Our target is a TIGR02301 family protein from Rhodocyclales.

Here is its sequence: MLRVTTLRASLVTLLILFGAGQAGAVEDTLAQAVTEFGTLNGVVLACKQHALTARMREIMVDTVPKERNVGELFETATSKSFLDFGAAGKACPDGKRLAEDIELGRSKLQKAVGQGT

And here is the minibinder we start from: DSEGERIFAKFMESQELLEDVNPNSKDLEEFLERLKELIDTVKDPDLKILFTHNYKKFAAALKKMKEKQ

The two are predicted to dock like this:
Amino acid sequence: MLRVTTLRASLVTLLILFGAGQAGAVEDTLAQAVTEFGTLNGVVLACKQHALTARMREIMVDTVPKERNVGELFETATSKSFLDFGAAGKACPDGKRLAEDIELGRSKLQKAVGQGT
Amino acid sequence: DSEGERIFAKFMESQELLEDVNPNSKDLEEFLERLKELIDTVKDPDLKILFTHNYKKFAAALKKMKEKQ
């Protein structure tokens, strides 16, 4: 037969673990959206779609928190993708397709920011 | 945080350096020279660390390209 005292101790322990586990969920969603957007930006840069990459920077300024870590994450993802695309030797995607992917990325960024506010 | 916002803006601006760079050995050599100059002149320690990390990444990619010929 379980004791009432044992149940109270278990509840306190669960609250500590629960609080620690939930703190990162919002940041992970934004980090994922920013990383994906930066990855797309690297391809856009490698393919010399200057108007599209300029628009992507505008989207970043207009949607995400203007914080050091967010900017760093975007830049790091961009640089990695640029180099990876060049190494892969793939044909450049069509500009219309890139523009469509940029629109989807903007929507994902907006959702991630809204969930964090 | 105005310092965070300033650094964010510098990250957005730094990508303009790649607009005239193709991911090939010649363009990467020229880009690395410009990036080294930025590392030497930038005063913000966080940007210096970022640019140094990117320099290392781009230099490794260039080395691999040269080994393939």
């Amino acid at each position: 037969m379980l004791r009432v005292t044992t149940l109270r101790a278990s509840l306190v322990t669960l609250l500590i673990l629960f609080g620690a586990g939930q703190a990162g969920a919002v940041e992970d969603t934004l980090a994922q959206a920013v990383t994906e957007f930066g990855t797309l930006n690297g391809v856009v840069l490698a393919c010399k779609q200057h108007a599209l990459t300029a628009r992507m920077r505008e989207i970043m300024v207009d949607t995400v928190p203007k914080e050091r870590n967010v900017g760093e994450l975007f830049e790091t993802a961009t640089s990695k993708s640029f180099l990876d695309f060049g190494a892969a030797g793939k044909a450049c995607p069509d500009g219309k397709r890139l523009a469509e992917d940029i629109e989807l990325g903007r929507s994902k960024l907006q959702k991630a920011v809204g969930q964090g506010t | 945080d105005s310092e965070g916002e300033r650094i964010f803006a510098k990250f957005m601006e730094s990508q303009e350096l790649l607009e005239d760079v193709n991911p090939n050995s010649k363009d990467l050599e020229e880009f690395l020279e410009r990036l080294k100059e930025l590392i030497d002149t930038v005063k913000d320690p966080d940007l210096k660390i970022l640019f140094t990390h990117n320099y290392k990444k781009f230099a490794a990619a260039l080395k691999k390209m040269k080994e393939k010929q």

Every structure I describe, and every gain, loss or tie, is computed rather than measured.

## Variant 1

If we change the binder's glutamate 16 to tryptophan, it is predicted to bind far worse than the starting design, our first reference. Glu16, on helix 1, forms a salt bridge with the target's Arg57. With tryptophan, the binder cannot be placed reliably, so I can only suggest that the bulky ring fits poorly here.

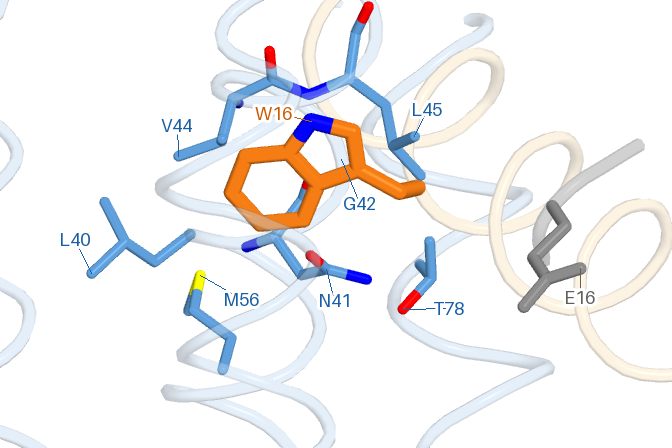
Glutamate 16 to tryptophan is overlaid on the earlier pose, with the old side chain gray, the new one orange, and target residues including Asn41, Leu45 and Thr78 blue. In every panel, a dashed line is a polar contact in that particular model; the text goes by what most predictions agree on, which may be fewer bonds.

## Variant 2

Valine 21 to lysine: a much worse predicted binder. This loop valine rests against the target's Phe82 while its backbone hydrogen-bonds to the target's Lys48. The variant has no trustworthy pose, but a positive charge plausibly suits neither neighbour.

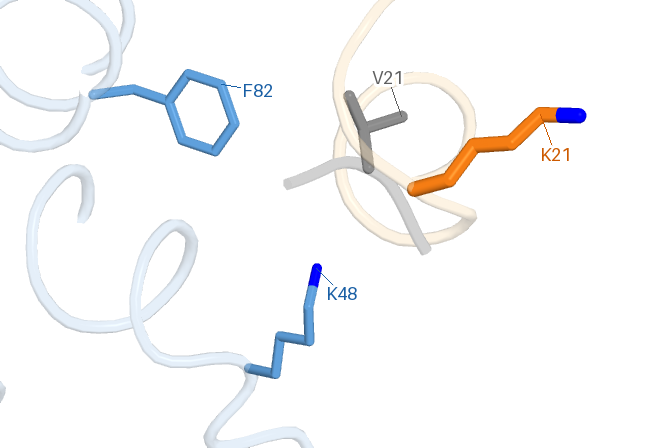
Valine 21 to lysine appears beside the target's Lys48 and Phe82.

## Variant 3

When lysine 57 to methionine is modelled, the complex is stabilized. From helix 3, the lysine reaches only the target's Leu83, whereas methionine also lies against Ser79 and Lys80. A flexible, uncharged chain probably covers this part of the target helix better, with no charge to bury. This becomes the reference.

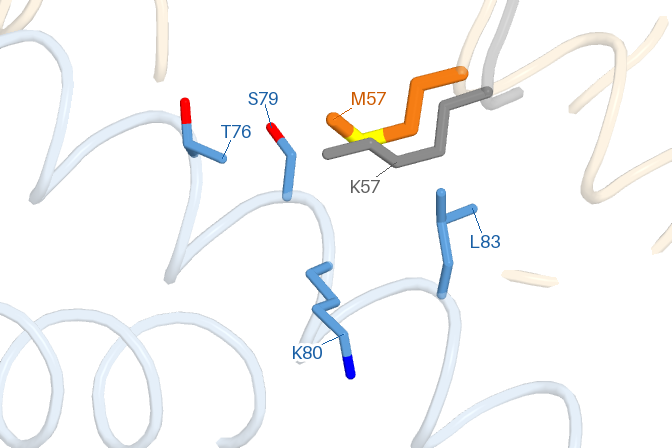
Lysine 57 to methionine is shown with the target's Thr76, Ser79, Lys80 and Leu83.

## Variant 4

Once glutamate 5 to serine, leucine 18 to alanine and phenylalanine 58 to proline are introduced, the predicted interaction weakens sharply. In the reference, Glu5 meets the target's Lys66, Leu18 its Leu45 and Phe82, and Phe58 its Ser79, Phe82 and Leu83. No dependable pose emerges. Losing hydrophobic bulk and putting proline inside helix 3 could both hurt, but we cannot divide the blame.

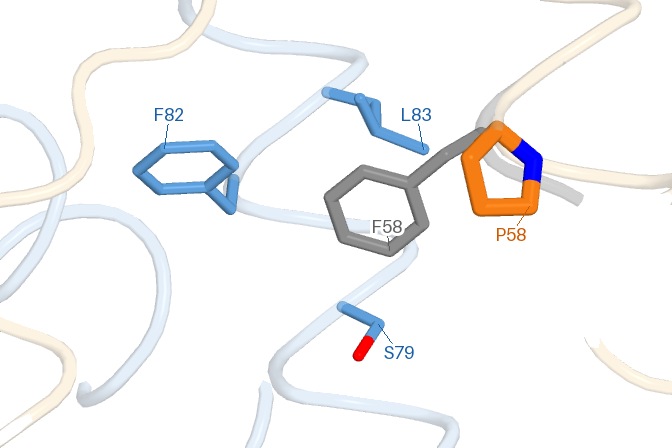
Phenylalanine 58 to proline is overlaid on the earlier pose, near the target's Ser79, Phe82 and Leu83.

## Variant 5

Next we assess leucine 28 to phenylalanine, asparagine 54 to lysine and methionine 57 to asparagine, and predicted binding is far weaker than the reference's. On helix 2, Phe28 keeps the target's Leu83 and reaches its Phe82, which the binder's Phe58 loses. Lys54 touches the target's Glu75 without the old hydrogen bond, and Asn57 gives up methionine's contacts. Any of these could contribute.

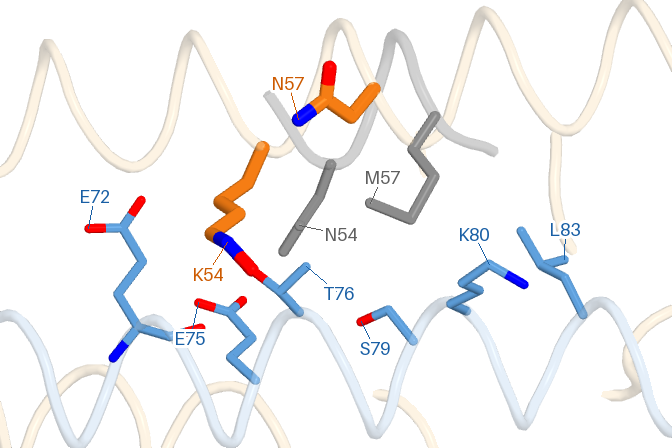
Methionine 57 to asparagine and asparagine 54 to lysine appear with the target's Glu75, Ser79, Lys80 and Leu83.

## Variant 6

If we change asparagine 22 to serine, the binder is expected to bind about equally well. Either loop residue only grazes the target's Lys48 and Phe82. The binder's Leu18 loses its backbone hydrogen bond to that lysine, apparently at little cost. We keep the reference.

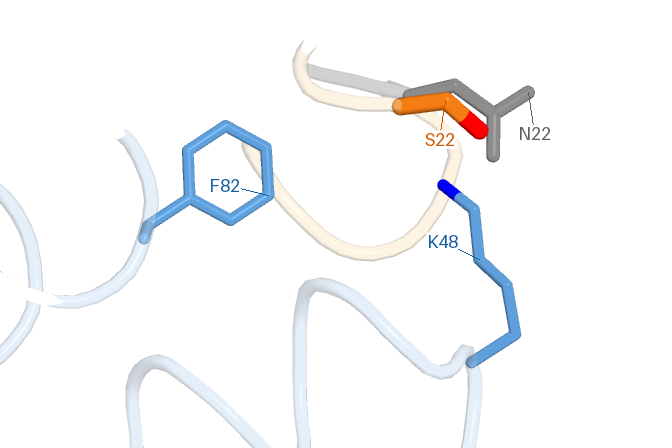
Asparagine 22 to serine is drawn near the target's Lys48 and Phe82.

## Variant 7

Phenylalanine 11 to glutamine with glutamate 16 to lysine: a better predicted binder. On helix 1, Phe11 lies against the target's Arg68, Gly71 and Glu72. Glutamine hydrogen-bonds to that arginine's backbone and touches Gly71 and Glu75, which may suit such a polar patch better. The binder's Glu3 also gains a salt bridge to Arg68.

Notice that Lys16 rests against the target's Arg57 despite their like charges. Glu16 hardly reaches that arginine in the reference, so its earlier salt bridge seems dispensable. We carry both substitutions forward without knowing which helps.

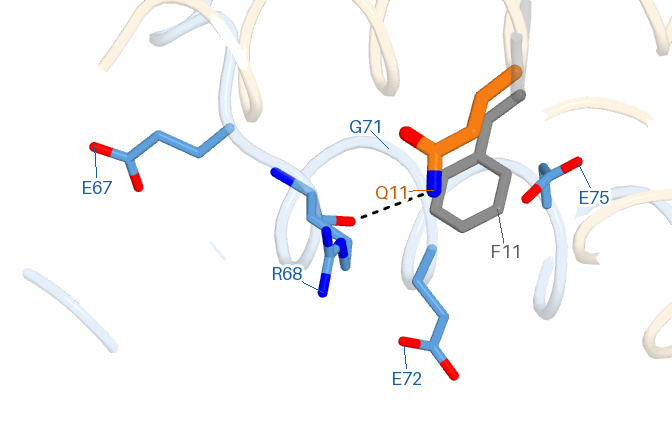
Phenylalanine 11 to glutamine is shown with the target's Arg68, Gly71, Glu72 and Glu75.

## Variant 8

When alanine 61 to glycine is modelled, the complex becomes more stable. Alanine, on helix 3, sits against the target's Leu83, which glycine scarcely reaches. Glycine also tends to destabilize helices, and the contacts do not explain this gain. It still becomes our reference.

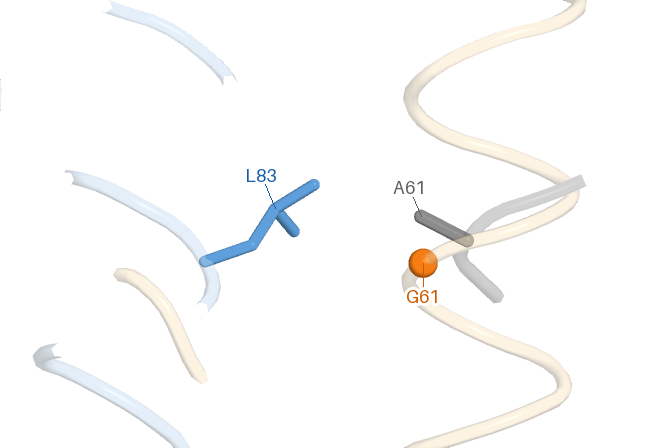
Alanine 61 to glycine appears beside the target's Leu83.

## Variant 9

Once proline 23 to methionine is introduced, the computed interaction weakens. The loop proline nestles against the target's Ala46, Phe82 and Gly86. Methionine trades Ala46 for Leu83, and the binder's Met57 picks up the target's Lys80. Perhaps these contacts cannot replace a rigid ring that shapes the loop.

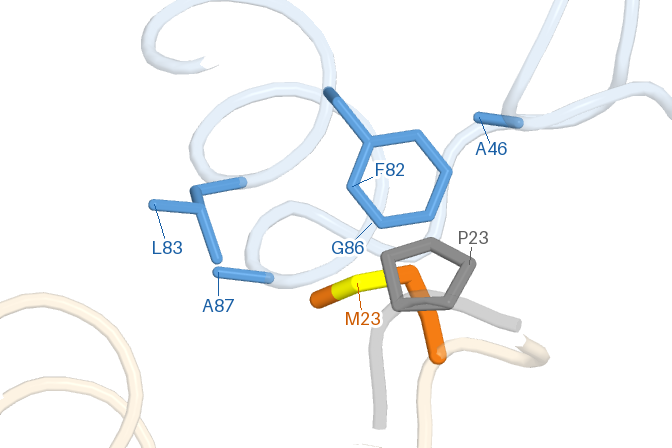
Proline 23 to methionine is drawn among the target's Ala46, Phe82, Leu83 and Gly86.

## Variant 10

The variant assessed here is phenylalanine 8 to isoleucine, and its predicted binding is far weaker than the reference's. From helix 1, Phe8 fills a pocket lined by the target's Met60, Val61, Val64, Lys66, Glu67 and Gly71. Isoleucine keeps only Val61 and Lys66, and the binder's Glu3 loses its salt bridge. Being hydrophobic is apparently not enough without the ring's size and shape.

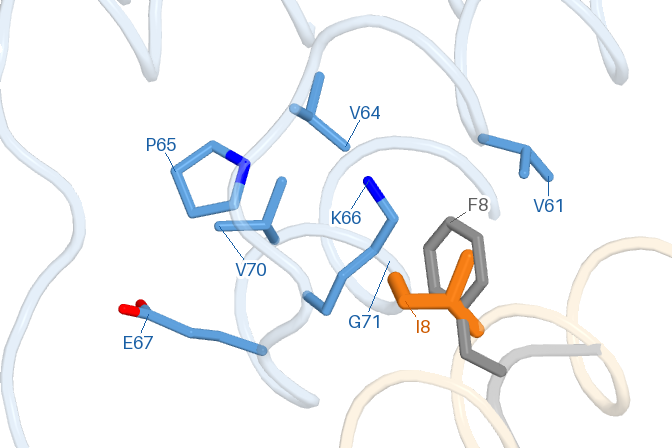
Phenylalanine 8 to isoleucine is shown with the target's Val61, Val64, Lys66, Glu67 and Gly71.

## Variant 11

If we change alanine 9 to tyrosine, methionine 12 to isoleucine and asparagine 54 to arginine, the binder is predicted to bind better. Where Ala9 has no lasting contact, tyrosine reaches the target's Val61 and Lys66. Ile12 keeps the target's Met60 and Phe74 and adds Arg57. Arg54 turns a glancing contact with the target's Glu75 into a salt bridge.

There are losses too, including the hydrogen bond from the binder's Gln15 to the target's Asn41. Broader packing and the charge pair plausibly outweigh them, though no substitution is isolated. All three enter the reference.

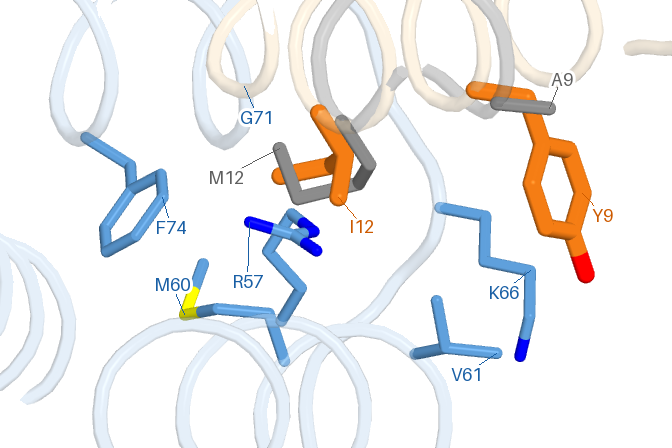
Methionine 12 to isoleucine and alanine 9 to tyrosine appear with the target's Arg57, Met60, Val61, Lys66 and Phe74.

## Variant 12

Isoleucine 7 to alanine: essentially no change in predicted binding. Both residues touch the target's Arg68 from helix 1. Elsewhere the changes are mixed, with the binder's Asp46 gaining a salt bridge to that arginine and Leu18 losing the target's Phe82. Bulk seems optional at position 7, and the reference stands.

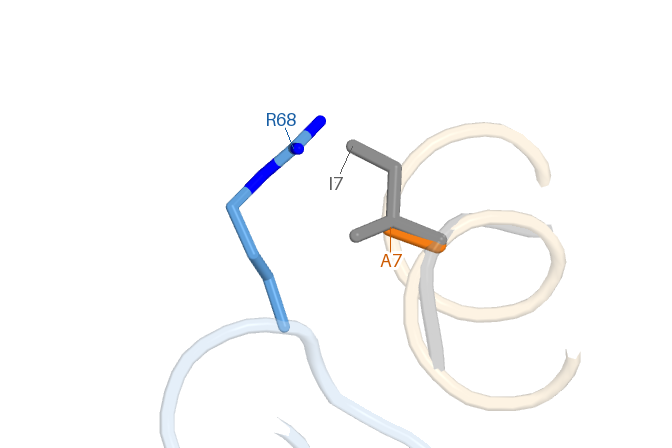
Isoleucine 7 to alanine is drawn beside the target's Arg68.

## Variant 13

When glutamine 69 to glutamate is modelled, the complex is practically unaffected. This is the binder's last residue, and neither side chain holds a contact with the target, which probably explains the tie. We keep glutamine.

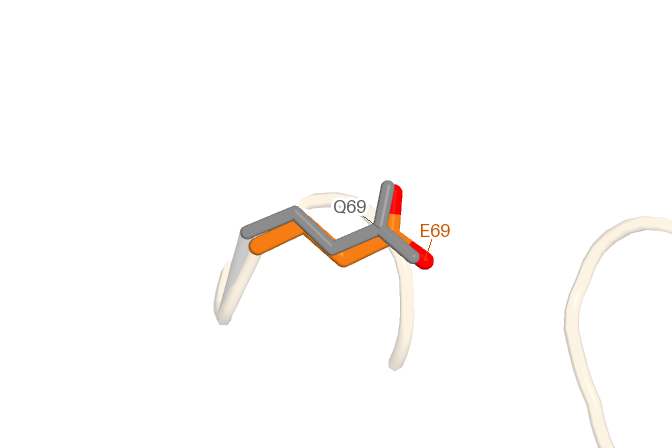
Glutamine 69 to glutamate is shown with no target residue close enough to draw.

## Variant 14

Once phenylalanine 8 to valine is introduced, the predicted interaction weakens. Of the target's pocket, valine retains only Lys66 and Glu67. The binder's Gln11 also loses its hydrogen bonds to the target backbone, although Glu5 and Gln15 form new ones with the target. Again, a short branched side chain seems to underfill the site.

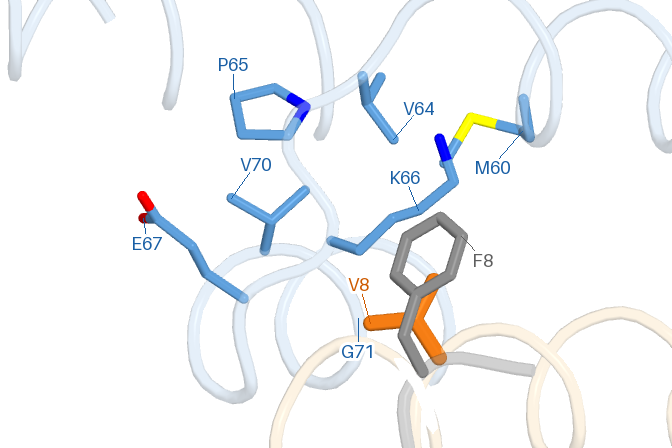
Phenylalanine 8 to valine appears among the target's Met60, Val64, Lys66, Glu67 and Gly71.

## Variant 15

Now we assess lysine 64 to proline, and its computed binding is weaker than the reference's. Neither residue steadily engages the target, yet the binder's Gln11 and Leu18 lose hydrogen bonds to the target's Glu72 and Lys48, respectively. Proline lacks the backbone hydrogen a helix needs, so it may distort helix 3 and shift the interface indirectly.

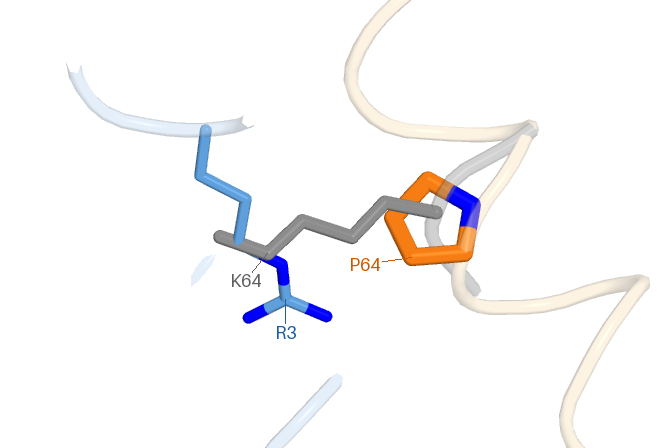
Lysine 64 to proline is shown with the target's Arg3, the old binder overlaid on the new pose.

## Variant 16

If we change phenylalanine 8 to lysine, the binder is expected to bind far worse. Lysine hydrogen-bonds to the backbone of the target's Val61 and Val64, but loses Met60, Glu67 and Gly71. The binder's Tyr9 also lets go of the target's Lys66. The new bonds apparently cannot pay for replacing the ring with a charge in a partly hydrophobic pocket.

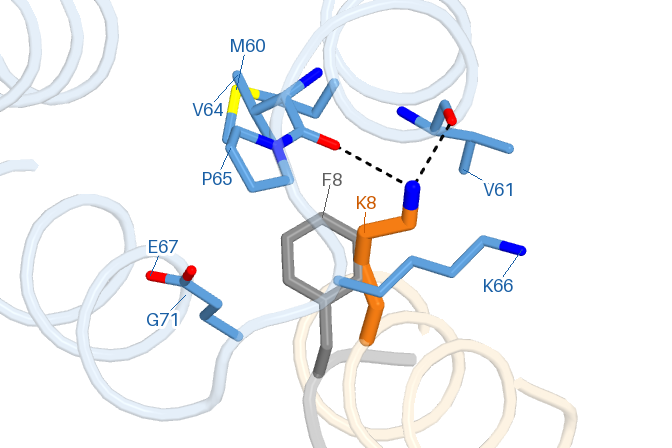
Phenylalanine 8 to lysine is drawn with the target's Met60, Val61, Val64 and Lys66.

## Variant 17

Histidine 53 to lysine with methionine 65 to isoleucine: no real change in predicted binding. Both sit on helix 3. Histidine merely brushes the target's Thr76, while lysine forms a salt bridge with its Glu72. Isoleucine covers the target's Gly86 and Ala87, as methionine does. The bridge may add little because water competes for surface charges. Neither substitution is kept.

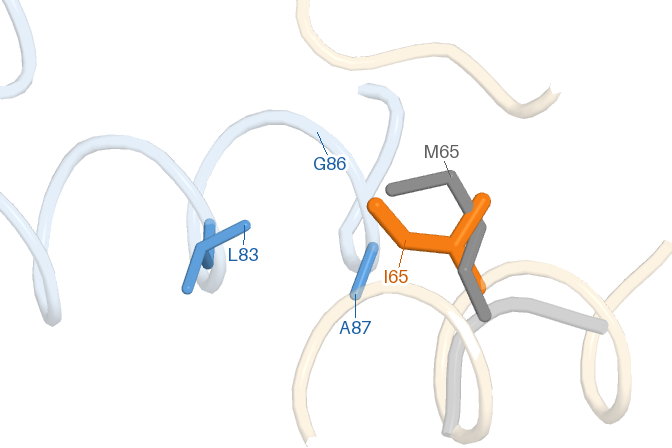
Methionine 65 to isoleucine appears beside the target's Leu83, Gly86 and Ala87.

## Variant 18

When isoleucine 7 to glutamate, phenylalanine 8 to histidine and lysine 68 to glycine are modelled, the complex is strongly destabilized. Glu7 only skims the target's Arg68, His8 keeps just Val61 of the target's pocket, and Gly68 loses lysine's hydrogen bond to the backbone of the target's Ala87. The binder's Tyr9 loses its contacts too. Earlier variants make position 8 my main suspect, but this combination cannot prove it.

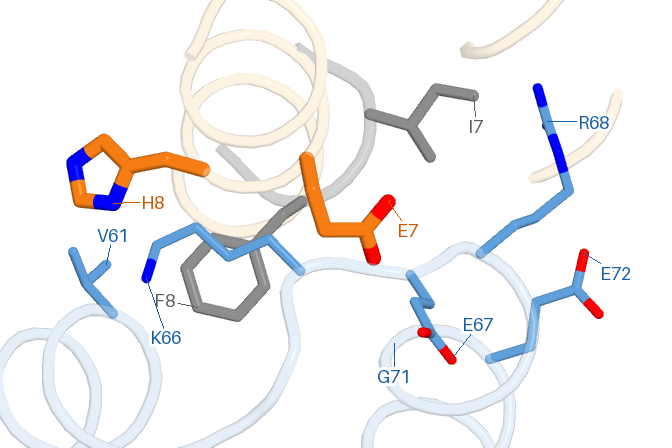
Phenylalanine 8 to histidine and isoleucine 7 to glutamate appear near the target's Val61, Lys66, Glu67 and Arg68, the old binder overlaid on the new pose.

## What the predictions favor

Our best design is variant 11, predicted to bind far better than the start, with a confidently modelled interface. It carries Tyr9, Gln11, Ile12, Lys16, Arg54, Met57 and Gly61.

Here is its sequence: DSEGERIFYKQIESQKLLEDVNPNSKDLEEFLERLKELIDTVKDPDLKILFTHRYKMFAAGLKKMKEKQ

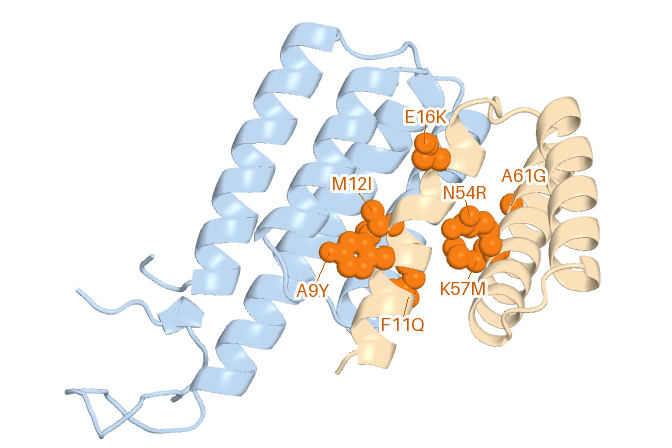
The whole complex shows the target in pale blue and the binder in pale orange, with side chains that differ from the start as orange spheres.

So what does this target want? Most clearly, the predictions favor phenylalanine at binder position 8, filling the pocket around the target's Met60, Val61 and Val64. Nearby they favor an aromatic residue at 9, a hydrogen-bond donor at 11 and a hydrophobic residue at 12, plus arginine at 54 facing the target's Glu75, although these were only tested in combinations.

Around the target's Phe82 and Leu83, they favor a nonpolar surface built from the binder's Leu18, Val21, Pro23, Leu28 and Phe58, extended by methionine at 57. The binder's Glu19 supplies a salt bridge to the target's Arg57, though it was never varied, and glycine at 61 helps for reasons unknown.

They disfavor smaller or charged residues at 8, tryptophan at 16, lysine at 21, methionine at 23 and proline within helix 3. Positions 7, 22, 53, 65 and 69 look more forgiving, at least for the substitutions that tied here.